The starting design is a nanobody that the model cannot place with any certainty on its target, a nucleotidyltransferase domain-containing protein from Candidatus Nanohalobium constans.

Target sequence: MSELPHRKAFEQFAEQAQKELGDSLDKLFLYGSVACDQQTEQSDVDILAVVEVTDQKEKLRDIAFEIGIQYGISFSPIVKTEKEYEEMKNTVYGREVRSTGELYV

Starting nanobody: EVQLVESGGGLVQPGGSLRLSCAASGRDVSIYLAGWFRQAPGQEREFVALIRFSSGYTDYSDSAKGRFTISRDNAKNTVYLQMNSLKPEDTGVYFCAAYLDSDLGRLYWGQGTQVTVSS

Computed backbone of the complex, before any changes:
Amino acid sequence: MSELPHRKAFEQFAEQAQKELGDSLDKLFLYGSVACDQQTEQSDVDILAVVEVTDQKEKLRDIAFEIGIQYGISFSPIVKTEKEYEEMKNTVYGREVRSTGELYV
Amino acid sequence: EVQLVESGGGLVQPGGSLRLSCAASGRDVSIYLAGWFRQAPGQEREFVALIRFSSGYTDYSDSAKGRFTISRDNAKNTVYLQMNSLKPEDTGVYFCAAYLDSDLGRLYWGQGTQVTVSS
């Protein structure tokens, strides 16, 4: 058995997202079971992305969905603007992502 | 309760053709993005093709290009895979998968349909 594809899929997503959004992609976190190396075949790839403007949210979701189809796994992309991130980063969810997740941008 | 139902698999000789169908059933169902995957015994599942239902945009694996065509029928919530010039290495279970407009966070899978290419 090859290792599960979740991290490889995330790496392809991160590369594509950086290529298409460039500086508009402010932060990209991988969190959840994949970040902790506890994923199963049924696990989602959990992502928190922070973008400059609302228009970028749909682009990131589309990239995640298309790569998810390609690898046969689900992405769970949560995409926030910089303002939304500042409001939520110290909530229970935001602290979990920042403390246990892996920052890639 | 959404289900994806594949059909059209079977036994075919090398060089032959098959057309797979996958219909999404359920109340108020609309496919956003669909794809076909295949898996041979003892191997990992591999991507074959995808299609976005709104635009008709398609993408194919290298092994599928030139031989397979993915298409859709929006009114029937059905995705198709036309497979031509089939080879023994195309043998496997073919799965459809889809994201639905009503539930974009979840990838739905069919149960698979067997394709066997042998003389």

Every structure and binding effect here is calculated, and only experiments could confirm them. Residues are numbered sequentially along each chain, not by an antibody scheme. Each round mutates the nanobody and compares the result with the incumbent, the best design so far.

What happens with Y57R+Y99F, in CDR2 and CDR3? Prediction: the effect is positive, and this becomes the incumbent. The nanobody now has a defined pose, with R57 forming a salt bridge to the target's E66 and F99 resting against the target's F65, G68, I69 and S74. Positive charge suits an acidic partner, and a ring without a hydroxyl suits a largely nonpolar patch, though this round cannot divide the credit.

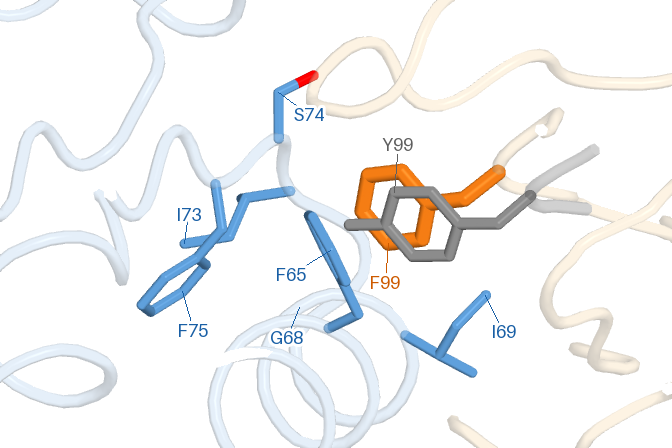
Y99F near the target's F65, G68, I69 and S74, with the old side chain gray, the new one orange and target residues blue. The close-ups each come from a single predicted structure, whose polar contacts are dashed; the text follows the consensus of the predictions, so the two can differ.

What does G105S do in CDR3? Prediction: affinity is lower. The backbone of G105 hydrogen-bonds to the target's S74 and to the backbone of F75, in a strand; with serine, the pose becomes uncertain. So close an approach between chains may depend on glycine's small size or its flexibility.

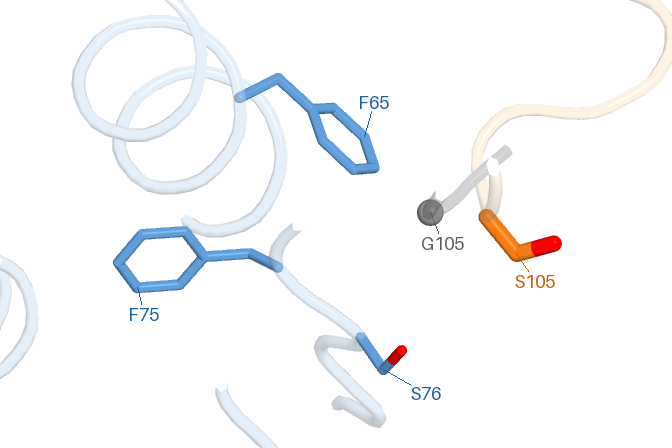
G105S beside the target's F65, F75 and S76.

How does R52S, in CDR2, compare? Prediction: it is expected to be a stronger binder, and it takes over as incumbent. R52 lies against the target's D62 and forms salt bridges with D62 and E66, whereas serine makes no lasting contact. Meanwhile, the nanobody's Y32 comes to rest on D62. Perhaps the long arginine crowds its neighbours, or adds little when R57 already pairs with E66.

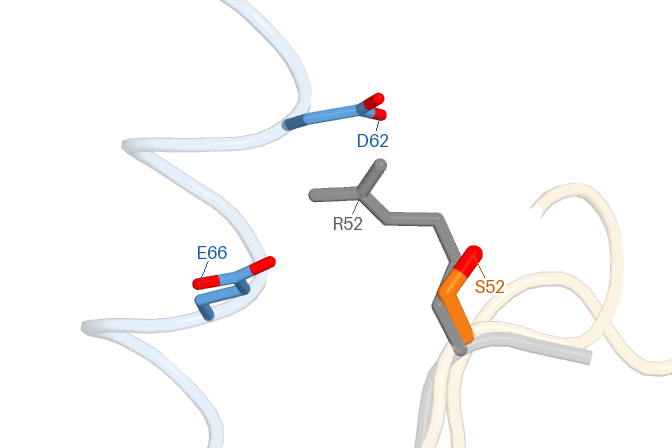
R52S with the target's D62 and E66.

What follows from L50I+A98L, in CDR2 and CDR3? Prediction: the nanobody is much less likely to bind, by the model. In the incumbent, L50 sits against the target's helical residues I69 and Q70, and A98 just grazes I69. The variant has no reliable placement. Moving the branch point at 50 or adding bulk at 98 could each spoil the fit around I69.

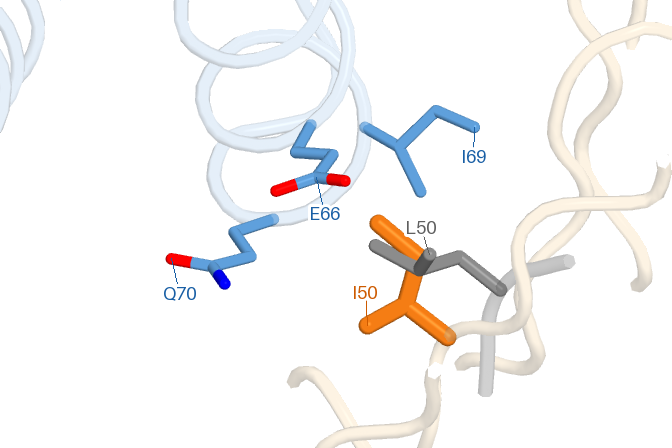
L50I next to the target's E66, I69 and Q70.

And A97W, at the base of CDR3? Prediction: the effect is strongly negative. A97 only brushes the target's I69, and with tryptophan the model cannot settle on a pose. A light contact need not mean spare room: the large ring probably disturbs the interface or the nanobody's own packing.

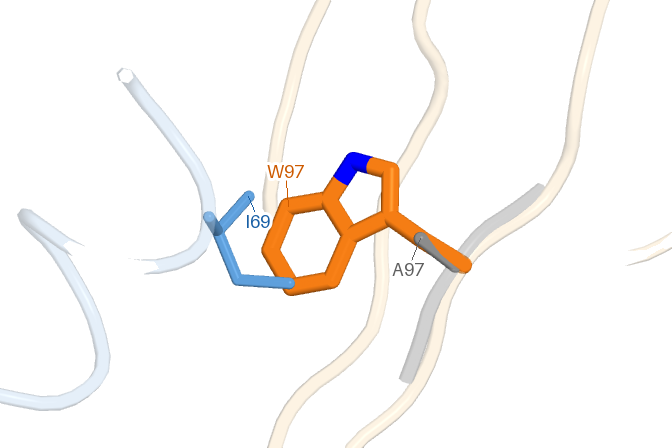
A97W near the target's I69, with the variant laid onto the earlier design's pose.

Where does D101T+G105Y, both in CDR3, lead? Prediction: affinity is far lower. D101 has no consistent target partner, while G105 makes its backbone hydrogen bond with the target's F75. The variant's placement is unclear. Given the serine result, tyrosine at 105 is the likelier cause, although T101 may contribute.

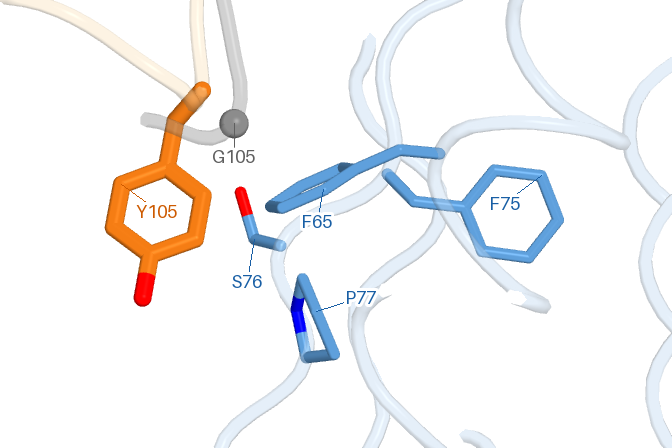
G105Y beside the target's F65, F75, S76 and P77.

What about G105I alone? Prediction: a much weaker binder is expected. The pose that lets G105 bond to the target's F75 is no longer well defined. Small polar, aromatic and branched replacements have now all fared poorly, which suggests that this backbone pairing needs glycine.

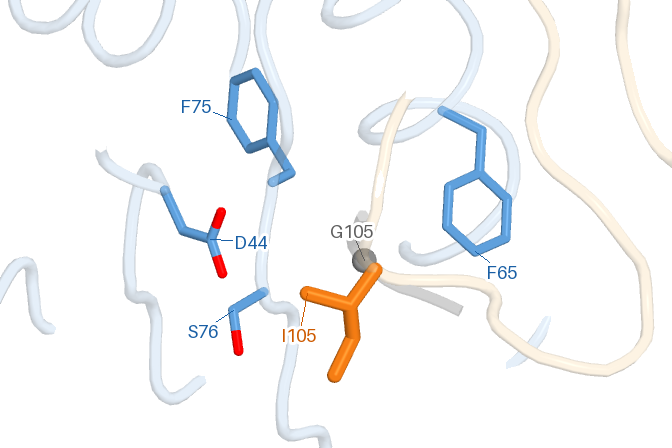
G105I with the target's D44, F65, F75 and S76.

What is the effect of R57Q in CDR2? Prediction: it is strongly negative. Glutamine is shorter and neutral, and it finds no regular partner to replace the salt bridge to the target's E66. The nanobody's Y32 also loses its packing on D62, and G105 its bond to F75. Unlike the arginine removed from 52, R57 appears to steady the whole interface.

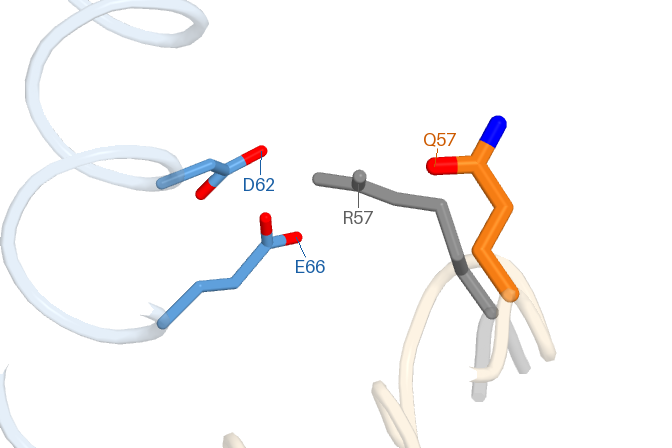
R57Q facing the target's D62 and E66.

How does F99Y+L104D fare in CDR3? Prediction: by the model, binding is far less likely. F99 and L104 both lean on the target's F65, with F99 also covering G68, I69 and S74; the variant cannot be placed reliably. A hydroxyl and a charge are both costly to bury against a nonpolar surface, so either may be responsible.

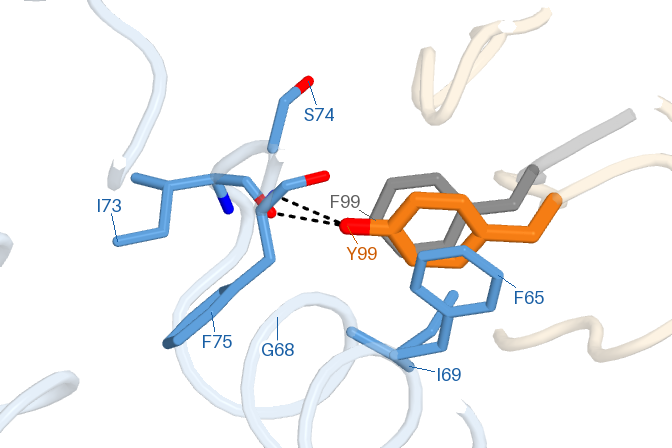
F99Y among the target's F65, G68, I69 and S74.

What comes of L107F, also in CDR3? Prediction: affinity drops sharply. L107 nestles against the target's I69 and the loop residues G72 and I73, while its backbone hydrogen-bonds to S74. With phenylalanine the pose is in doubt. The ring is also hydrophobic, so the trouble is probably its size and flat shape.

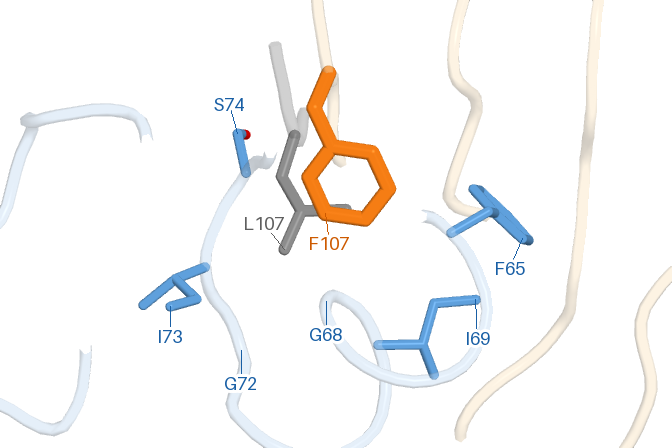
L107F near the target's I69, G72, I73 and S74.

What happens with D59S+F99V, in CDR2 and CDR3? Prediction: the effect is negative. The hydrogen bond from D59 to the target's Q70 dwindles to a faint touch with serine, and valine keeps only I69 from among F99's partners. The nanobody's framework residue F47 also leaves I69, and G105 loses its bond to F75. Valine seems too short to span the patch, though the two mutations are not separated.

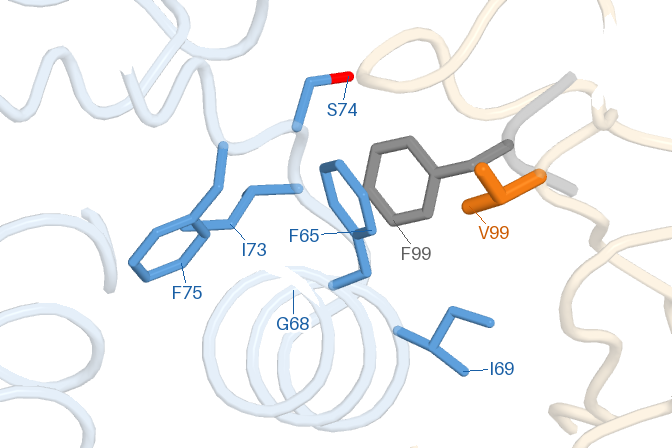
F99V with the target's F65, G68, I69 and S74.

How does L50V+F99L compare, again in CDR2 and CDR3? Prediction: this is expected to be a far weaker binder. L50 and F99 both touch the target's I69, and with both made smaller the model finds no dependable pose. The chemistry stays nonpolar, so a poorer fit around that isoleucine is a plausible explanation.

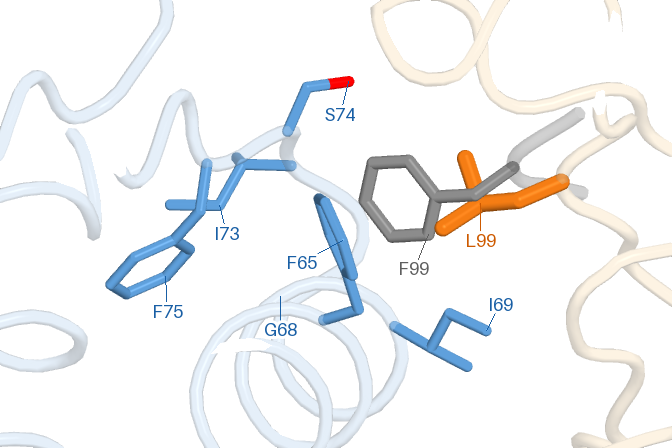
F99L near the target's F65, G68, I69 and S74.

What does Y32I+D59G do, in CDR1 and CDR2? Prediction: affinity is about the same, and the incumbent stays. Y32 hydrogen-bonds to the target's D62 and lies against D62 and F65; isoleucine keeps only F65. Glycine gives up D59's hydrogen bond to Q70, while the nanobody's L33 leaves I69 and L104 leaves F65. The contacts do not explain why this costs so little, but the two hydrogen bonds look dispensable.

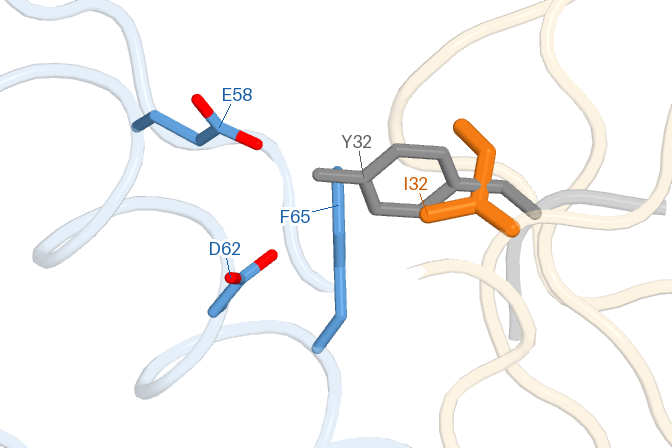
Y32I beside the target's E58, D62 and F65.

And Y32N+F99H, in CDR1 and CDR3? Prediction: the effect is large and negative. Two aromatic residues that press on the target's F65 give way to smaller, more polar ones, and the placement becomes unreliable. Histidine keeps a ring at 99, but its nitrogens may be poorly suited to this nonpolar surface; asparagine could share the blame.

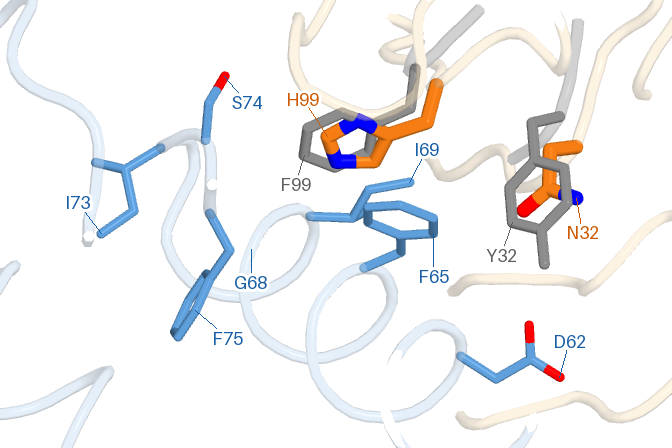
Y32N+F99H with the target's D62, F65, G68, I69 and S74.

What does F99L do by itself? Prediction: the design is much less likely to bind, by the model. Leucine still reaches the target's F65 and I69, but no longer G68 or S74. The nanobody's F37 and F47 both come off I69, and the bond from G105 to F75 disappears. The phenyl ring seems to seat the surrounding residues in a way that hydrophobicity alone cannot.

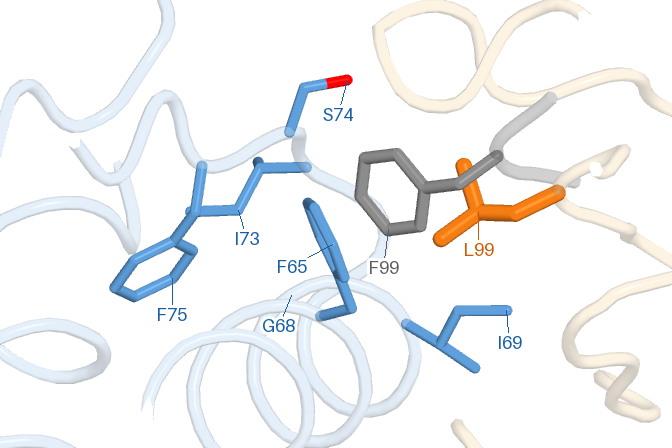
F99L among the target's F65, G68, I69 and S74.

What follows from Y32F+F99Y, which removes a hydroxyl in CDR1 and adds one in CDR3? Prediction: affinity is much lower. F32 stays on the target's F65 but loses D62. Y99 keeps F65 and I69 and hydrogen-bonds to the backbone of I73 and F75, while G105 loses its own bond to F75. Since an earlier variant lost the D62 contacts harmlessly, Y99 is the likelier cause, perhaps competing with G105 for the strand.

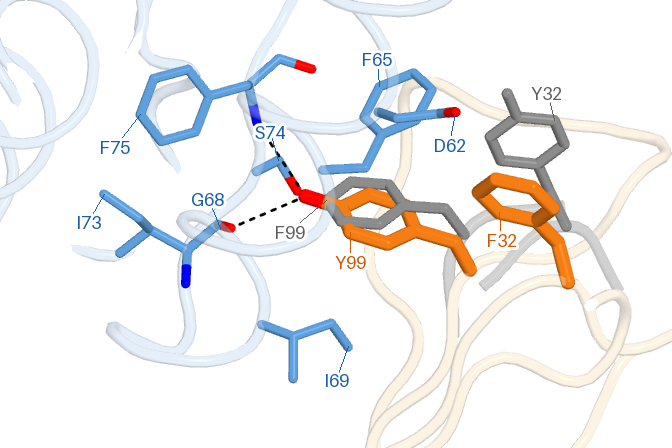
Y32F+F99Y near the target's D62, F65, I69, I73 and F75.

How does F99M+G105I fare in CDR3? Prediction: a far weaker binder is expected. With F99's ring gone from the target's F65 and I69, and glycine gone from beside F75, no clear pose emerges. G105I is very damaging alone, so this says little about methionine.

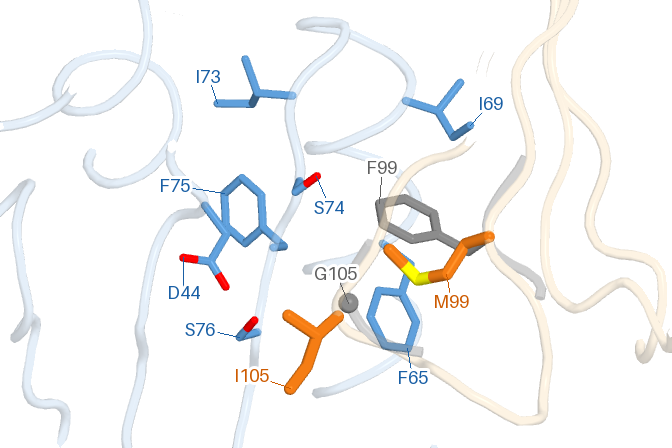
F99M+G105I near the target's F65, I69, S74 and F75, with the variant laid onto the earlier design's pose.

What is the effect of L33V+S102Y, in CDR1 and CDR3? Prediction: it is strongly positive, making this the incumbent. Valine keeps L33's contacts with the target's F65 and E66 but gives up I69. Neither serine nor tyrosine at 102 holds a lasting contact. Elsewhere, the nanobody's S52 gains a hydrogen bond to D62 as Y32 leaves it, and F99 now reaches F75. The shorter valine may let the surfaces settle together, or Y102 may shape CDR3; neither is tested alone.

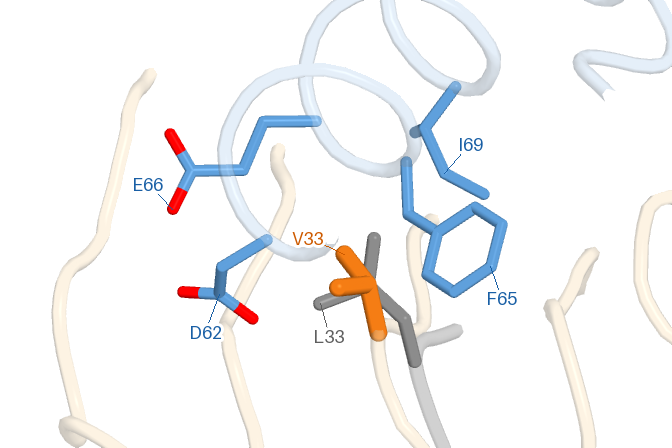
L33V with the target's D62, F65, E66 and I69.

Where does S54N+L107W, in CDR2 and CDR3, lead? Prediction: binding is far less likely, by the model. S54 only skims the target's E58 and D62, whereas L107 fits against I69, G72 and I73 and bonds through its backbone to S74. The variant has no trustworthy pose. As with phenylalanine, a ring at 107 is probably too bulky, though N54 may also matter.

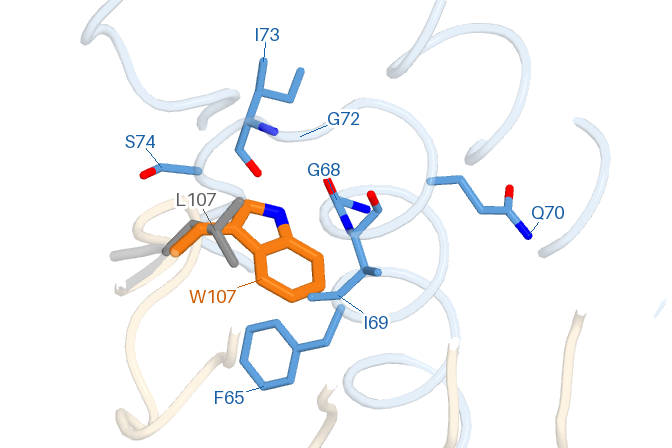
L107W near the target's I69, G72, I73 and S74, with the variant laid onto the earlier design's pose.

The best design overall carries L33V+R52S+Y57R+Y99F+S102Y. Its predicted affinity is far higher than the starting design's, and the model is confident of its interface.

Final nanobody: EVQLVESGGGLVQPGGSLRLSCAASGRDVSIYVAGWFRQAPGQEREFVALISFSSGRTDYSDSAKGRFTISRDNAKNTVYLQMNSLKPEDTGVYFCAAFLDYDLGRLYWGQGTQVTVSS

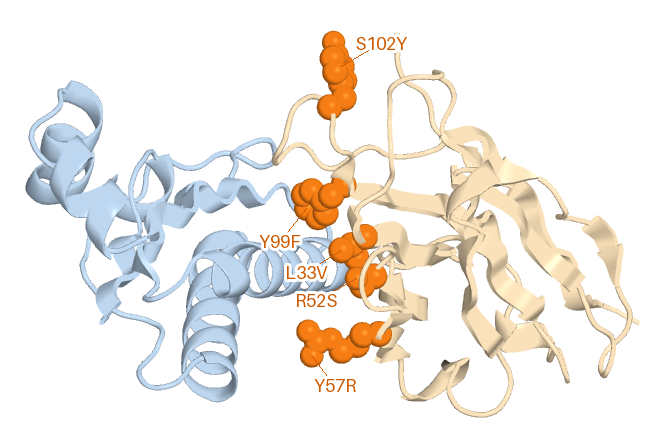
The final complex, with the target pale blue, the nanobody pale orange and side chains that differ from the start shown as orange spheres.

So what does this target want? The predictions favor close nonpolar cover for its helical F65 and I69 and the adjoining loop. Phenylalanine at nanobody position 99 is central, with leucines at 50, 104 and 107, valine at 33 and a side chain such as tyrosine at 32 around it. The framework's F37, F47 and W109 complete the cover over I69 to G72. Beside this patch, glycine at 105 pairs with the target's F75 backbone, and the backbone of L107 bonds to S74.

For the target's acidic residues, the predictions favor arginine at 57, which bridges to E20 and E66, and a small serine at 52 next to D62. The bond from D59 to the target's Q70 seems optional, and Y102 is carried along without a clear role. They disfavor any tested replacement for F99 or G105, aromatic rings at 107, tryptophan at 97 and loss of the charge at 57. Changes at 50, 98 and 104 also call for caution, though these were tried only alongside other mutations.